Engineer: The target is a bacterial DUF2249 domain-containing protein: MNIEDRIILDVRNIIPRERHPKIFNTFDGLRAGEMMVLINDHDPKPLKYQLEAERPGQMEWKYIEQGPDIWKVEIVKK

The starting antibody, with heavy chain (HC) and light chain (LC) each numbered sequentially, is: VH: EVHLLESGGNLVQPGGSLRLSCAASGFTFRSYIMSWVRQAPGKGLEWVSGVRAHNDKTDYADAVKGRFTITRDNSKNTLYLQMNSLRAEDTAIYYCAKIDFGGFGLVIDSWGQGTLVTVSS VL: DIQMTQSPSSLSASVGDRVTITCQASQDIYYYLAWYQQKPGKAPELRIYDADNLHTGVPSRFSGSGSGTDFTFTISSLQPEDIATYYCQQAFDVKLTFGPGTKVDIK

The two are predicted to dock like this:
């Protein structure tokens, strides 16, 4: 229940082509059971598909804020 | 180098069935979303179906849902499309398509040459 | 499902002309848009991804722009080998959808 160990990654000030590498680096640095909160300026749905493909069985995805201006997703490392 | 080769296109009567295959090479097949895209003679491109990487979840266009079944065999690097209850409007060239996350969107970076399906009395 | 439209449906232009094609999505797809070129009798080929990034090997006369719902594809100086039909595709959702296509011919 304790979420204070979450890593917050806000990519709204990062140019689009650099966002996914930073997200993947942050995700890959998580241990099993740890989580990150992604803050984005739009729905990051394509990232969900990419994580499913490239990190199979390793993540859980939960929207915690769904715009219109701020999008937050909790990504848990399994 | 990525190579996609479709086969199984044929002339069939309305109500008939056909199974298409796509032999894939040059990439780690199981790691990519694979799709079928069709093109009726003289018409535009129409996405038909996709199967996701690893978890094998499937998605279908409304026009084919309930009649077509996409499957993949990762041990044979082969994509399939089982087409049942065929209709004249299913007449098209069917392309095998490899989905990549080029700029992190769902992009078709490789296409086969297509296989022709003709549904006619 | 996300509907895609394109304008014009066809055009004819002279070698060296600037050609512009537009594409609209029925909802915000941000920058997740691809453009394909299909030459007569051939399979389509990717030209642009993420609205404005050229795919590897694509000549610099091709460009794309736009975000949200409105997108533009441009050939700055039309060449004979650019005779093709061009399609946009929303790359946001796994149920892919294409625009109806724009046929480009040389006068």
């Amino acid at each position: 229940m304790n979420i204070e160990d979450r890593i917050i990654l806000d990519v709204r000030n990062i140019i689009p082509r650099e966002r996914h590498p930073k997200i993947f680096n942050t995700f890959d640095g998580l241990r099993a059971g740890e989580m990150m909160v992604l803050i984005n300026d739009h729905d990051p749905k394509p990232l969900k598909y990419q994580l499913e493909a490239e990190r199979p069985g390793q993540m859980e995805w939960k929207y915690i804020e769904q715009g219109p201006d701020i999008w937050k997703v909790e990504i848990v490392k399994k | 180098e990525v190579h996609l080769l479709e086969s199984g296109g044929n002339l069939v009567q309305p109500g008939g069935s056909l199974r298409l295959s796509c032999a894939a090479s040059g990439f780690t097949f199981r790691s990519y979303i694979m799709s079928w895209v069709r093109q009726a003679p003289g018409k535009g491109l129409e996405w038909v179906s996709g199967v996701r990487a690893h978890n094998d979840k499937t998605d279908y266009a409304d026009a084919v849902k309930g009649r077509f079944t996409i499957t993949r065999d990762n041990s044979k690097n082969t994509l399939y499309l089982q087409m049942n209850s065929l209709r004249a409007e299913d007449t098209a060239i069917y392309y095998c398509a490899k989905i990549d996350f080029g700029g992190f969107g769902l992009v078709i970076d490789s296409w086969g040459q297509g296989t022709l399906v003709t549904v006619s009395s | 499902d996300i509907q895609m439209t394109q304008s014009p449906s066809s055009l004819s232009a002279s070698v060296g002309d600037r050609v512009t094609i537009t594409c609209q999505a029925s909802q915000d797809i941000y920058y997740y848009l691809a453009w394909y070129q299909q030459k007569p009798g051939k399979a389509p080929e990717l030209r642009i991804y993420d609205a404005d990034n050229l795919h590897t090997g694509v000549p610099s006369r091709f460009s794309g722009s736009g975000s949200g719902t409105d997108f533009t594809f441009t050939i700055s100086s039309l060449q004979p080998e650019d005779i093709a039909t061009y399609y946009c595709q929303q790359a946001f959702d796994v149920k892919l959808t294409f625009g109806p296509g724009t046929k480009v011919d040389i006068k």

Analyst: All structures and outcomes here are computed predictions, with no binding measurements behind them.

Engineer: Is V to I at LC position 94 worth synthesizing for tighter binding?

Analyst: Probably not; predicted binding is about the same. Valine at this CDR-L3 position rests against target Y49, and so does isoleucine. The extra carbon finds no new partner, so the starting design remains the current lead.

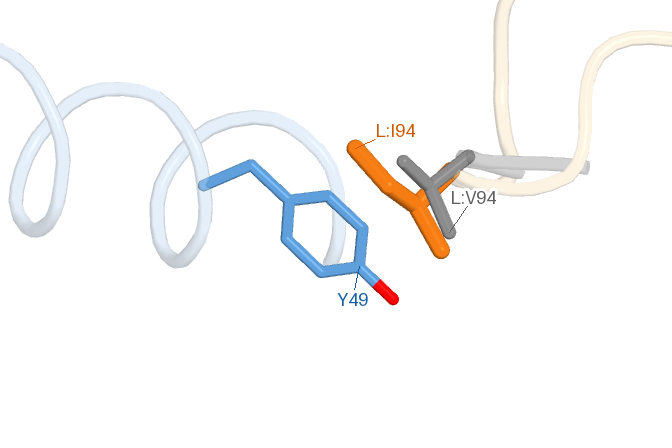
V to I at LC position 94 beside target Y49, with the old side chain gray, the new one orange and target residues blue. Here and below, any dashes link polar atoms that lie close in one sampled model; the text follows the consensus of the predictions, so the two can differ.

Engineer: How does F to I at HC position 101 affect the favourability of binding?

Analyst: It goes down in the prediction. The CDR-H3 phenylalanine lies across target Y49, Q50 and A53 on a helix. Isoleucine keeps Q50, reaches E54 and makes a backbone hydrogen bond to H20, but loses Y49 and A53. Other HC residues pick up contacts, including HC I33 with target Y49, yet these apparently cannot replace the broad ring.

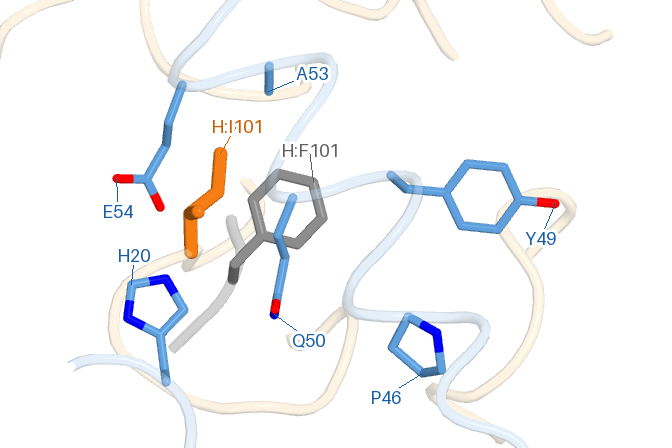
F to I at HC position 101, with target H20, P46, Y49, Q50, A53 and E54.

Engineer: Does D to N at LC position 93 outperform the current lead?

Analyst: No, it is predicted to underperform badly. The CDR-L3 aspartate forms a salt bridge with target K45. Asparagine is similar in size but neutral, and this design cannot be placed on the target with confidence. The missing charge is the likely cause.

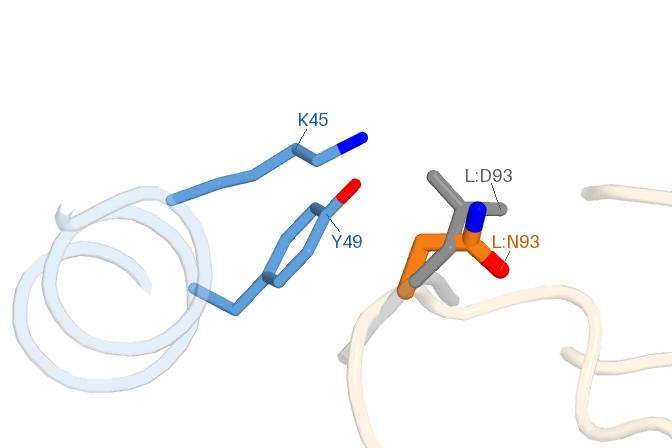
D to N at LC position 93, overlaid on the earlier pose, with target K45 and Y49.

Engineer: Is Y to D at LC position 30 bad news for binding?

Analyst: Yes, predicted binding suffers greatly. This CDR-L1 tyrosine sits against H42 and D43 in a target loop. With aspartate, no reliable pose emerges. Putting a negative charge beside target D43 plausibly causes repulsion.

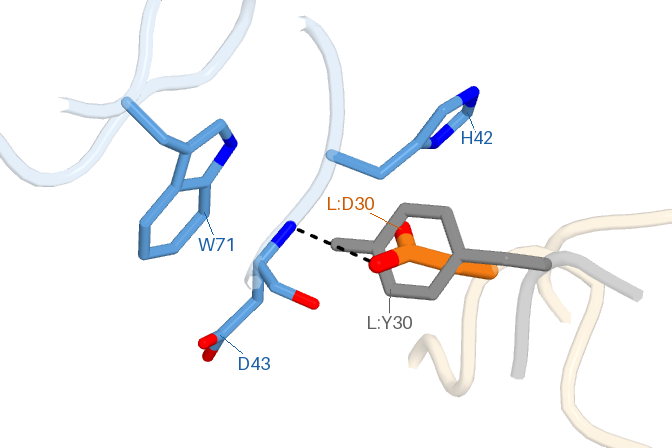
Y to D at LC position 30, with target H42, D43 and W71.

Engineer: Would F to E at LC position 92 be worth making?

Analyst: No, it is expected to bind worse. The CDR-L3 ring covers target D43, K45 and P46. Glutamate gives up that packing and brings its charge close to the like charge of D43. HC F101 also loses target A53, and LC Y30 loses target D43. Lost ring contact probably contributes, along with repulsion.

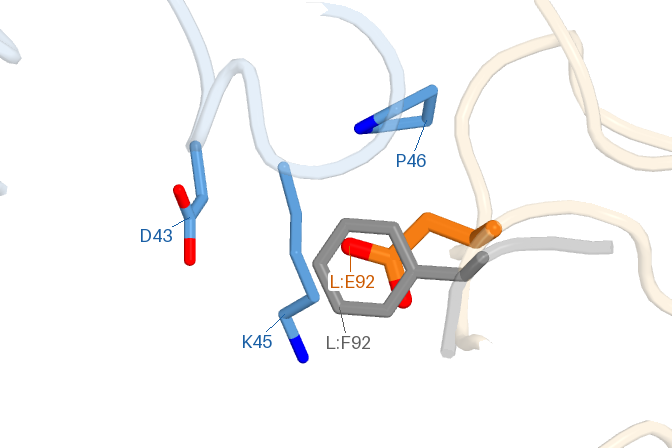
F to E at LC position 92, with target D43, K45 and P46.

Engineer: What does R to K at HC position 52 do to the energetics?

Analyst: Modelled binding becomes less favourable. The CDR-H2 arginine makes a salt bridge with target E52. Lysine keeps it and also touches target Y49, so the contacts alone don't explain the drop. Arginine's longer reach and forked tip may pair better with the carboxylate.

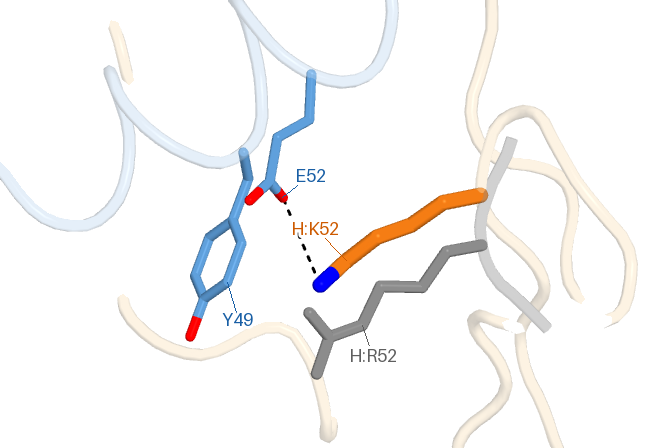
R to K at HC position 52, with target Y49 and E52.

Engineer: Is it fair to say that L to Y at HC position 106 beats the current lead?

Analyst: No, it falls far behind in the prediction. The CDR-H3 leucine nestles against target Y49, while the tyrosine design has no dependable binding arrangement. A larger, more rigid side chain may not fit a space that HC F101 and LC V94 also border.

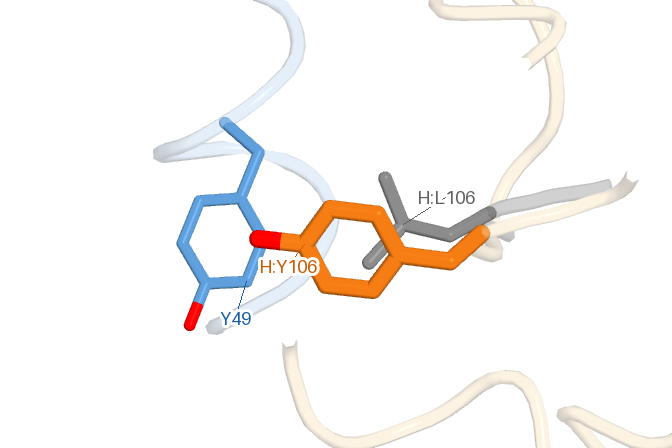
L to Y at HC position 106, overlaid on the earlier pose, with target Y49.

Engineer: Does G to D at HC position 105 hurt?

Analyst: Yes, predicted binding weakens. This CDR-H3 glycine only grazes target P46, and aspartate makes no lasting contact. The contacts say little here; the loop may need glycine's flexibility or small size.

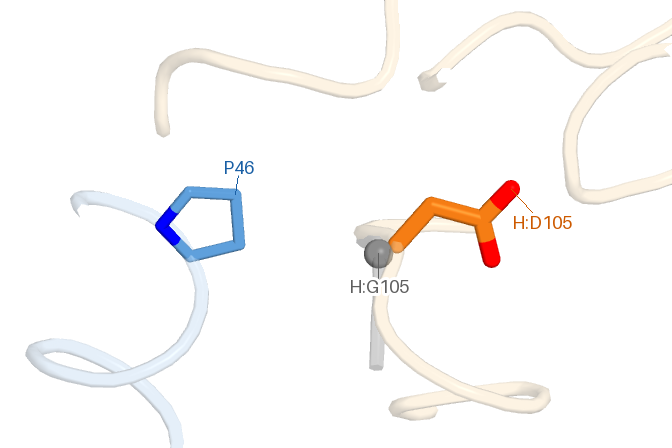
G to D at HC position 105, with target P46.

Engineer: Should I synthesize A to S at LC position 91?

Analyst: Yes, it is likely worth it, as predicted binding improves. Both alanine and serine at this CDR-L3 position merely brush target P46, and HC F101 loses its contact with target A53, so the interface offers no clear explanation. The hydroxyl might help settle the antibody's own loops. This design becomes the current lead, and LC S91 carries forward.

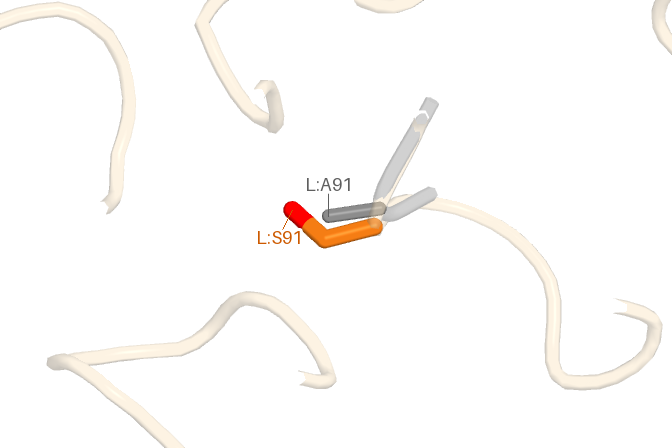
A to S at LC position 91, with no target residue near enough to be drawn.

Engineer: How does binding respond to Y to V at LC position 30?

Analyst: Its computed favourability goes up. Tyrosine touches target H42 and D43, whereas valine touches only H42. The neighbours rearrange: LC Y31 trades target H42 for R17, LC Y32 loses its hydrogen bond to target H42, and HC R52 leaves target Y49. Meanwhile HC F101 regains target A53 and HC F104 gains target P21.

A compact, neutral side chain may let the antibody seat better, without the charge that aspartate puts near target D43. The current lead now carries both LC S91 and LC V30.

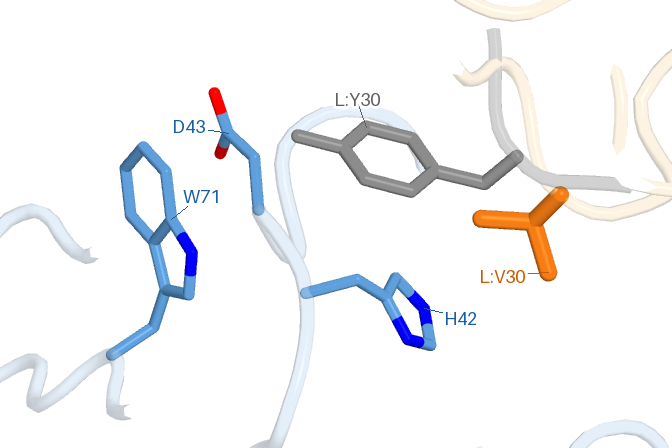
Y to V at LC position 30, with target H42, D43 and W71.

Engineer: Does Y to E at LC position 31 do better than that design?

Analyst: No, it is predicted to do far worse. The CDR-L1 tyrosine lies against target P16 and R17. Glutamate swaps this for a salt bridge with R17, while LC V30 picks up target P16 and HC F104 picks up target R17. However, two backbone hydrogen bonds disappear, from LC D50 to target R17 and from LC V94 to target Y49. An ion pair seems a poor substitute for the ring.

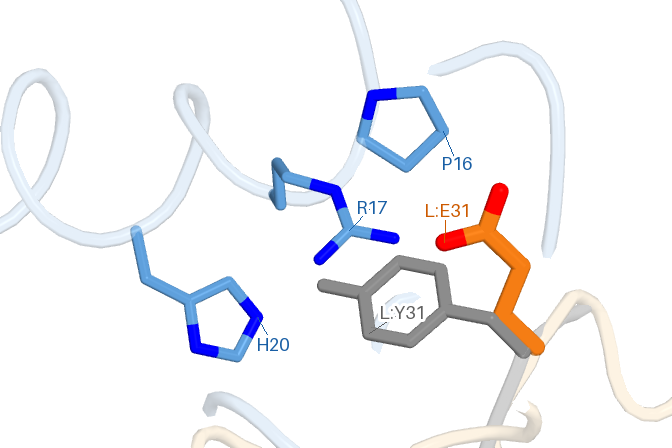
Y to E at LC position 31, with target P16, R17 and H20.

Engineer: On the current lead, is R to K at HC position 52 bad news?

Analyst: Yes, and this time the predicted loss is large. Lysine again keeps the salt bridge with target E52, but nearby HC H54 slips off target P56. Both lysine designs suggest that arginine's geometry matters beyond its charge.

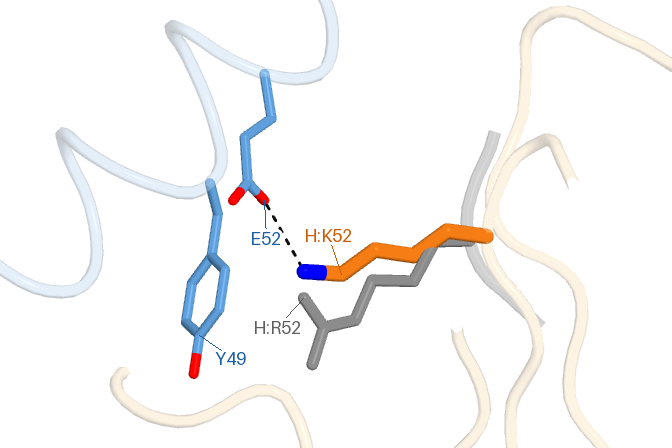
R to K at HC position 52, with target Y49 and E52.

Engineer: Is D to Q at LC position 93 worth making?

Analyst: No, it is expected to bind far worse. In the current lead, aspartate leans on target K45, forms a salt bridge with it and hydrogen-bonds to target Y49. Glutamine, like asparagine, leaves the pose uncertain. Two neutral amides of different lengths faring so poorly points to a need for the negative charge.

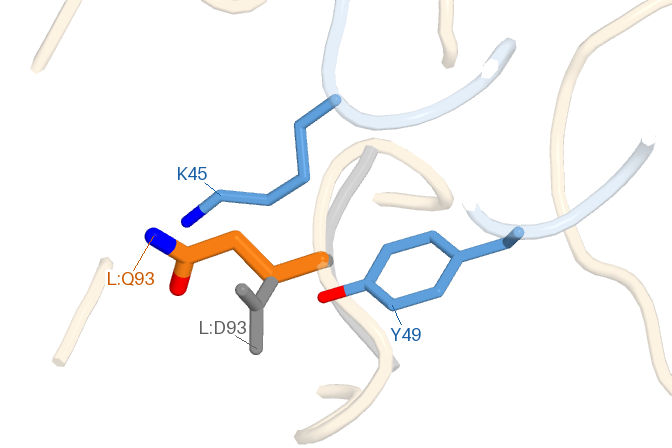
D to Q at LC position 93, overlaid on the earlier pose, with target K45 and Y49.

Engineer: What happens to favourability with N to Q at HC position 55?

Analyst: It drops in the prediction. The CDR-H2 asparagine just skims target E52, and the longer glutamine holds no consistent contact. So faint an interaction hardly explains the result; asparagine may instead support the loop's shape.

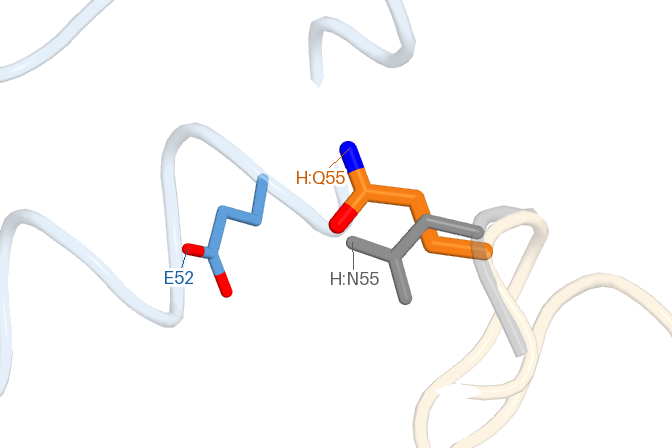
N to Q at HC position 55, with target E52.

Engineer: Does Y to I at LC position 31 outperform the current lead?

Analyst: No, its predicted binding is much weaker. Isoleucine leaves target P16 and R17 for H42, and the pose shifts. HC R52 gains target Y49, but the backbone hydrogen bonds of LC D50 and LC V94 are lost, as with glutamate. This suggests that a flat ring helps hold the antibody in position.

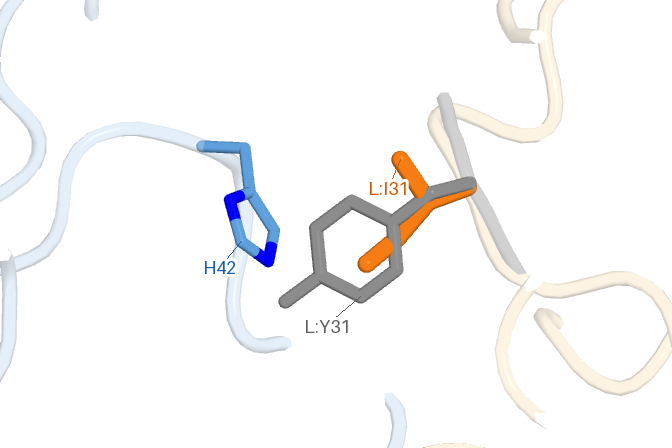
Y to I at LC position 31, with the old binder overlaid on the new pose beside target H42.

Engineer: Does binding suffer from F to L at LC position 92?

Analyst: Yes, heavily, according to the prediction. Phenylalanine spans target D43, K45 and P46, but leucine reaches only P46. Being hydrophobic is apparently not enough here.

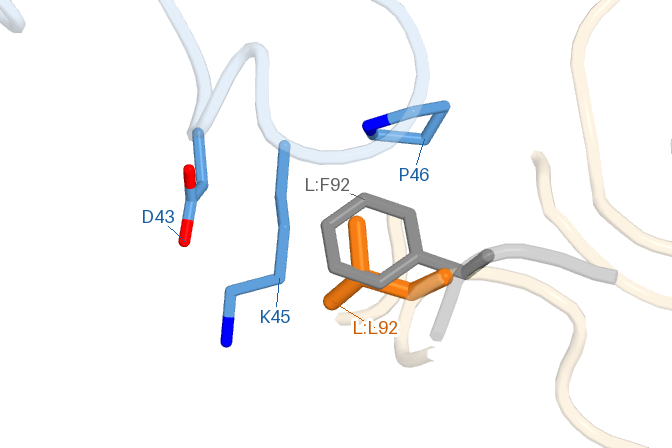
F to L at LC position 92, with target D43, K45 and P46.

Engineer: Would you synthesize F to V at LC position 92?

Analyst: No, it too is expected to bind far worse. The shorter valine keeps target P46 and gives up D43 and K45. All three replacements lose coverage, which suggests that the ring's breadth is what counts.

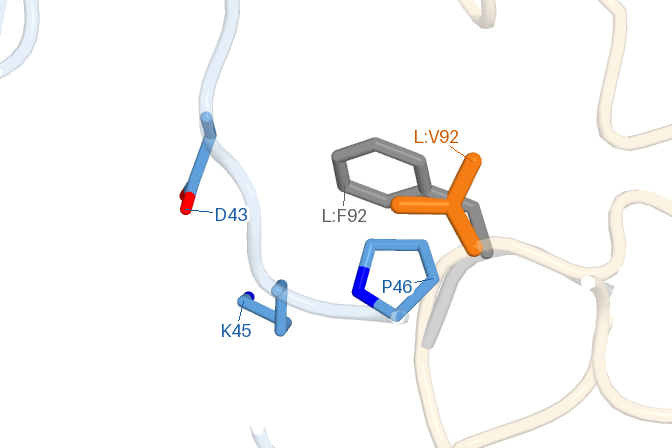
F to V at LC position 92, with target D43, K45 and P46.

Engineer: How does Y to F at LC position 31 affect the energetics?

Analyst: Computed binding is less favourable, though the drop is smaller than with glutamate or isoleucine. Phenylalanine still lies against target P16 and R17, and HC F104 gains target R17. The ring seems to do much of the work, but the contacts don't reveal what the hydroxyl adds.

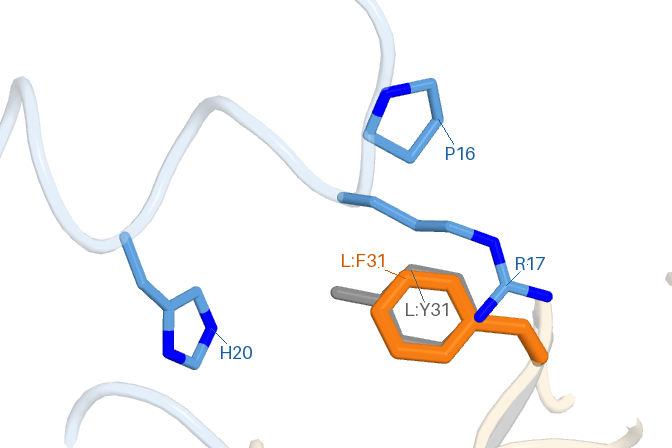
Y to F at LC position 31, with target P16, R17 and H20.

Engineer: Which design comes out best overall?

Analyst: The one with A to S at LC position 91 and Y to V at LC position 30. It is predicted to bind far better than the start, with moderate confidence in the modelled interface. Its sequence is: VH: EVHLLESGGNLVQPGGSLRLSCAASGFTFRSYIMSWVRQAPGKGLEWVSGVRAHNDKTDYADAVKGRFTITRDNSKNTLYLQMNSLRAEDTAIYYCAKIDFGGFGLVIDSWGQGTLVTVSS VL: DIQMTQSPSSLSASVGDRVTITCQASQDIVYYLAWYQQKPGKAPELRIYDADNLHTGVPSRFSGSGSGTDFTFTISSLQPEDIATYYCQQSFDVKLTFGPGTKVDIK

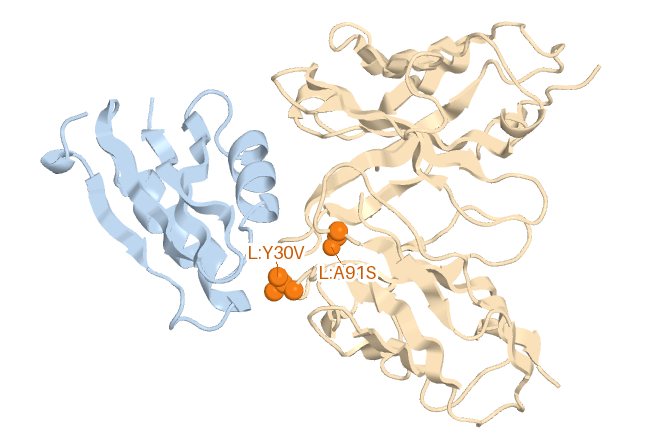
The whole final complex, with the target pale blue, the binder pale orange and the changed side chains as orange spheres.

Engineer: What does this target want from a binder?

Analyst: The predictions favor aromatic rings over three patches: HC F101 on target Y49, Q50 and A53, LC F92 on target D43, K45 and P46, and LC Y31 on target P16 and R17. They also favor two specific charged partners, LC D93 for target K45 and HC R52 for target E52. Around target Y49, leucine suits HC position 106, and valine or isoleucine suits LC position 94. Small, neutral residues do well at LC positions 30 and 91.

Other modelled contacts are never varied, so their importance is less certain: HC F104 on target H20 and P21, HC H54 on target P56, LC Y32 on target H20 and P46, and LC D50 and LC D52 at target R17.

The predictions argue against acids near target D43, replacing those three rings, neutralizing LC D93, lysine at HC position 52 and tyrosine at HC position 106. They also favor keeping HC G105 and HC N55, however little these touch the target.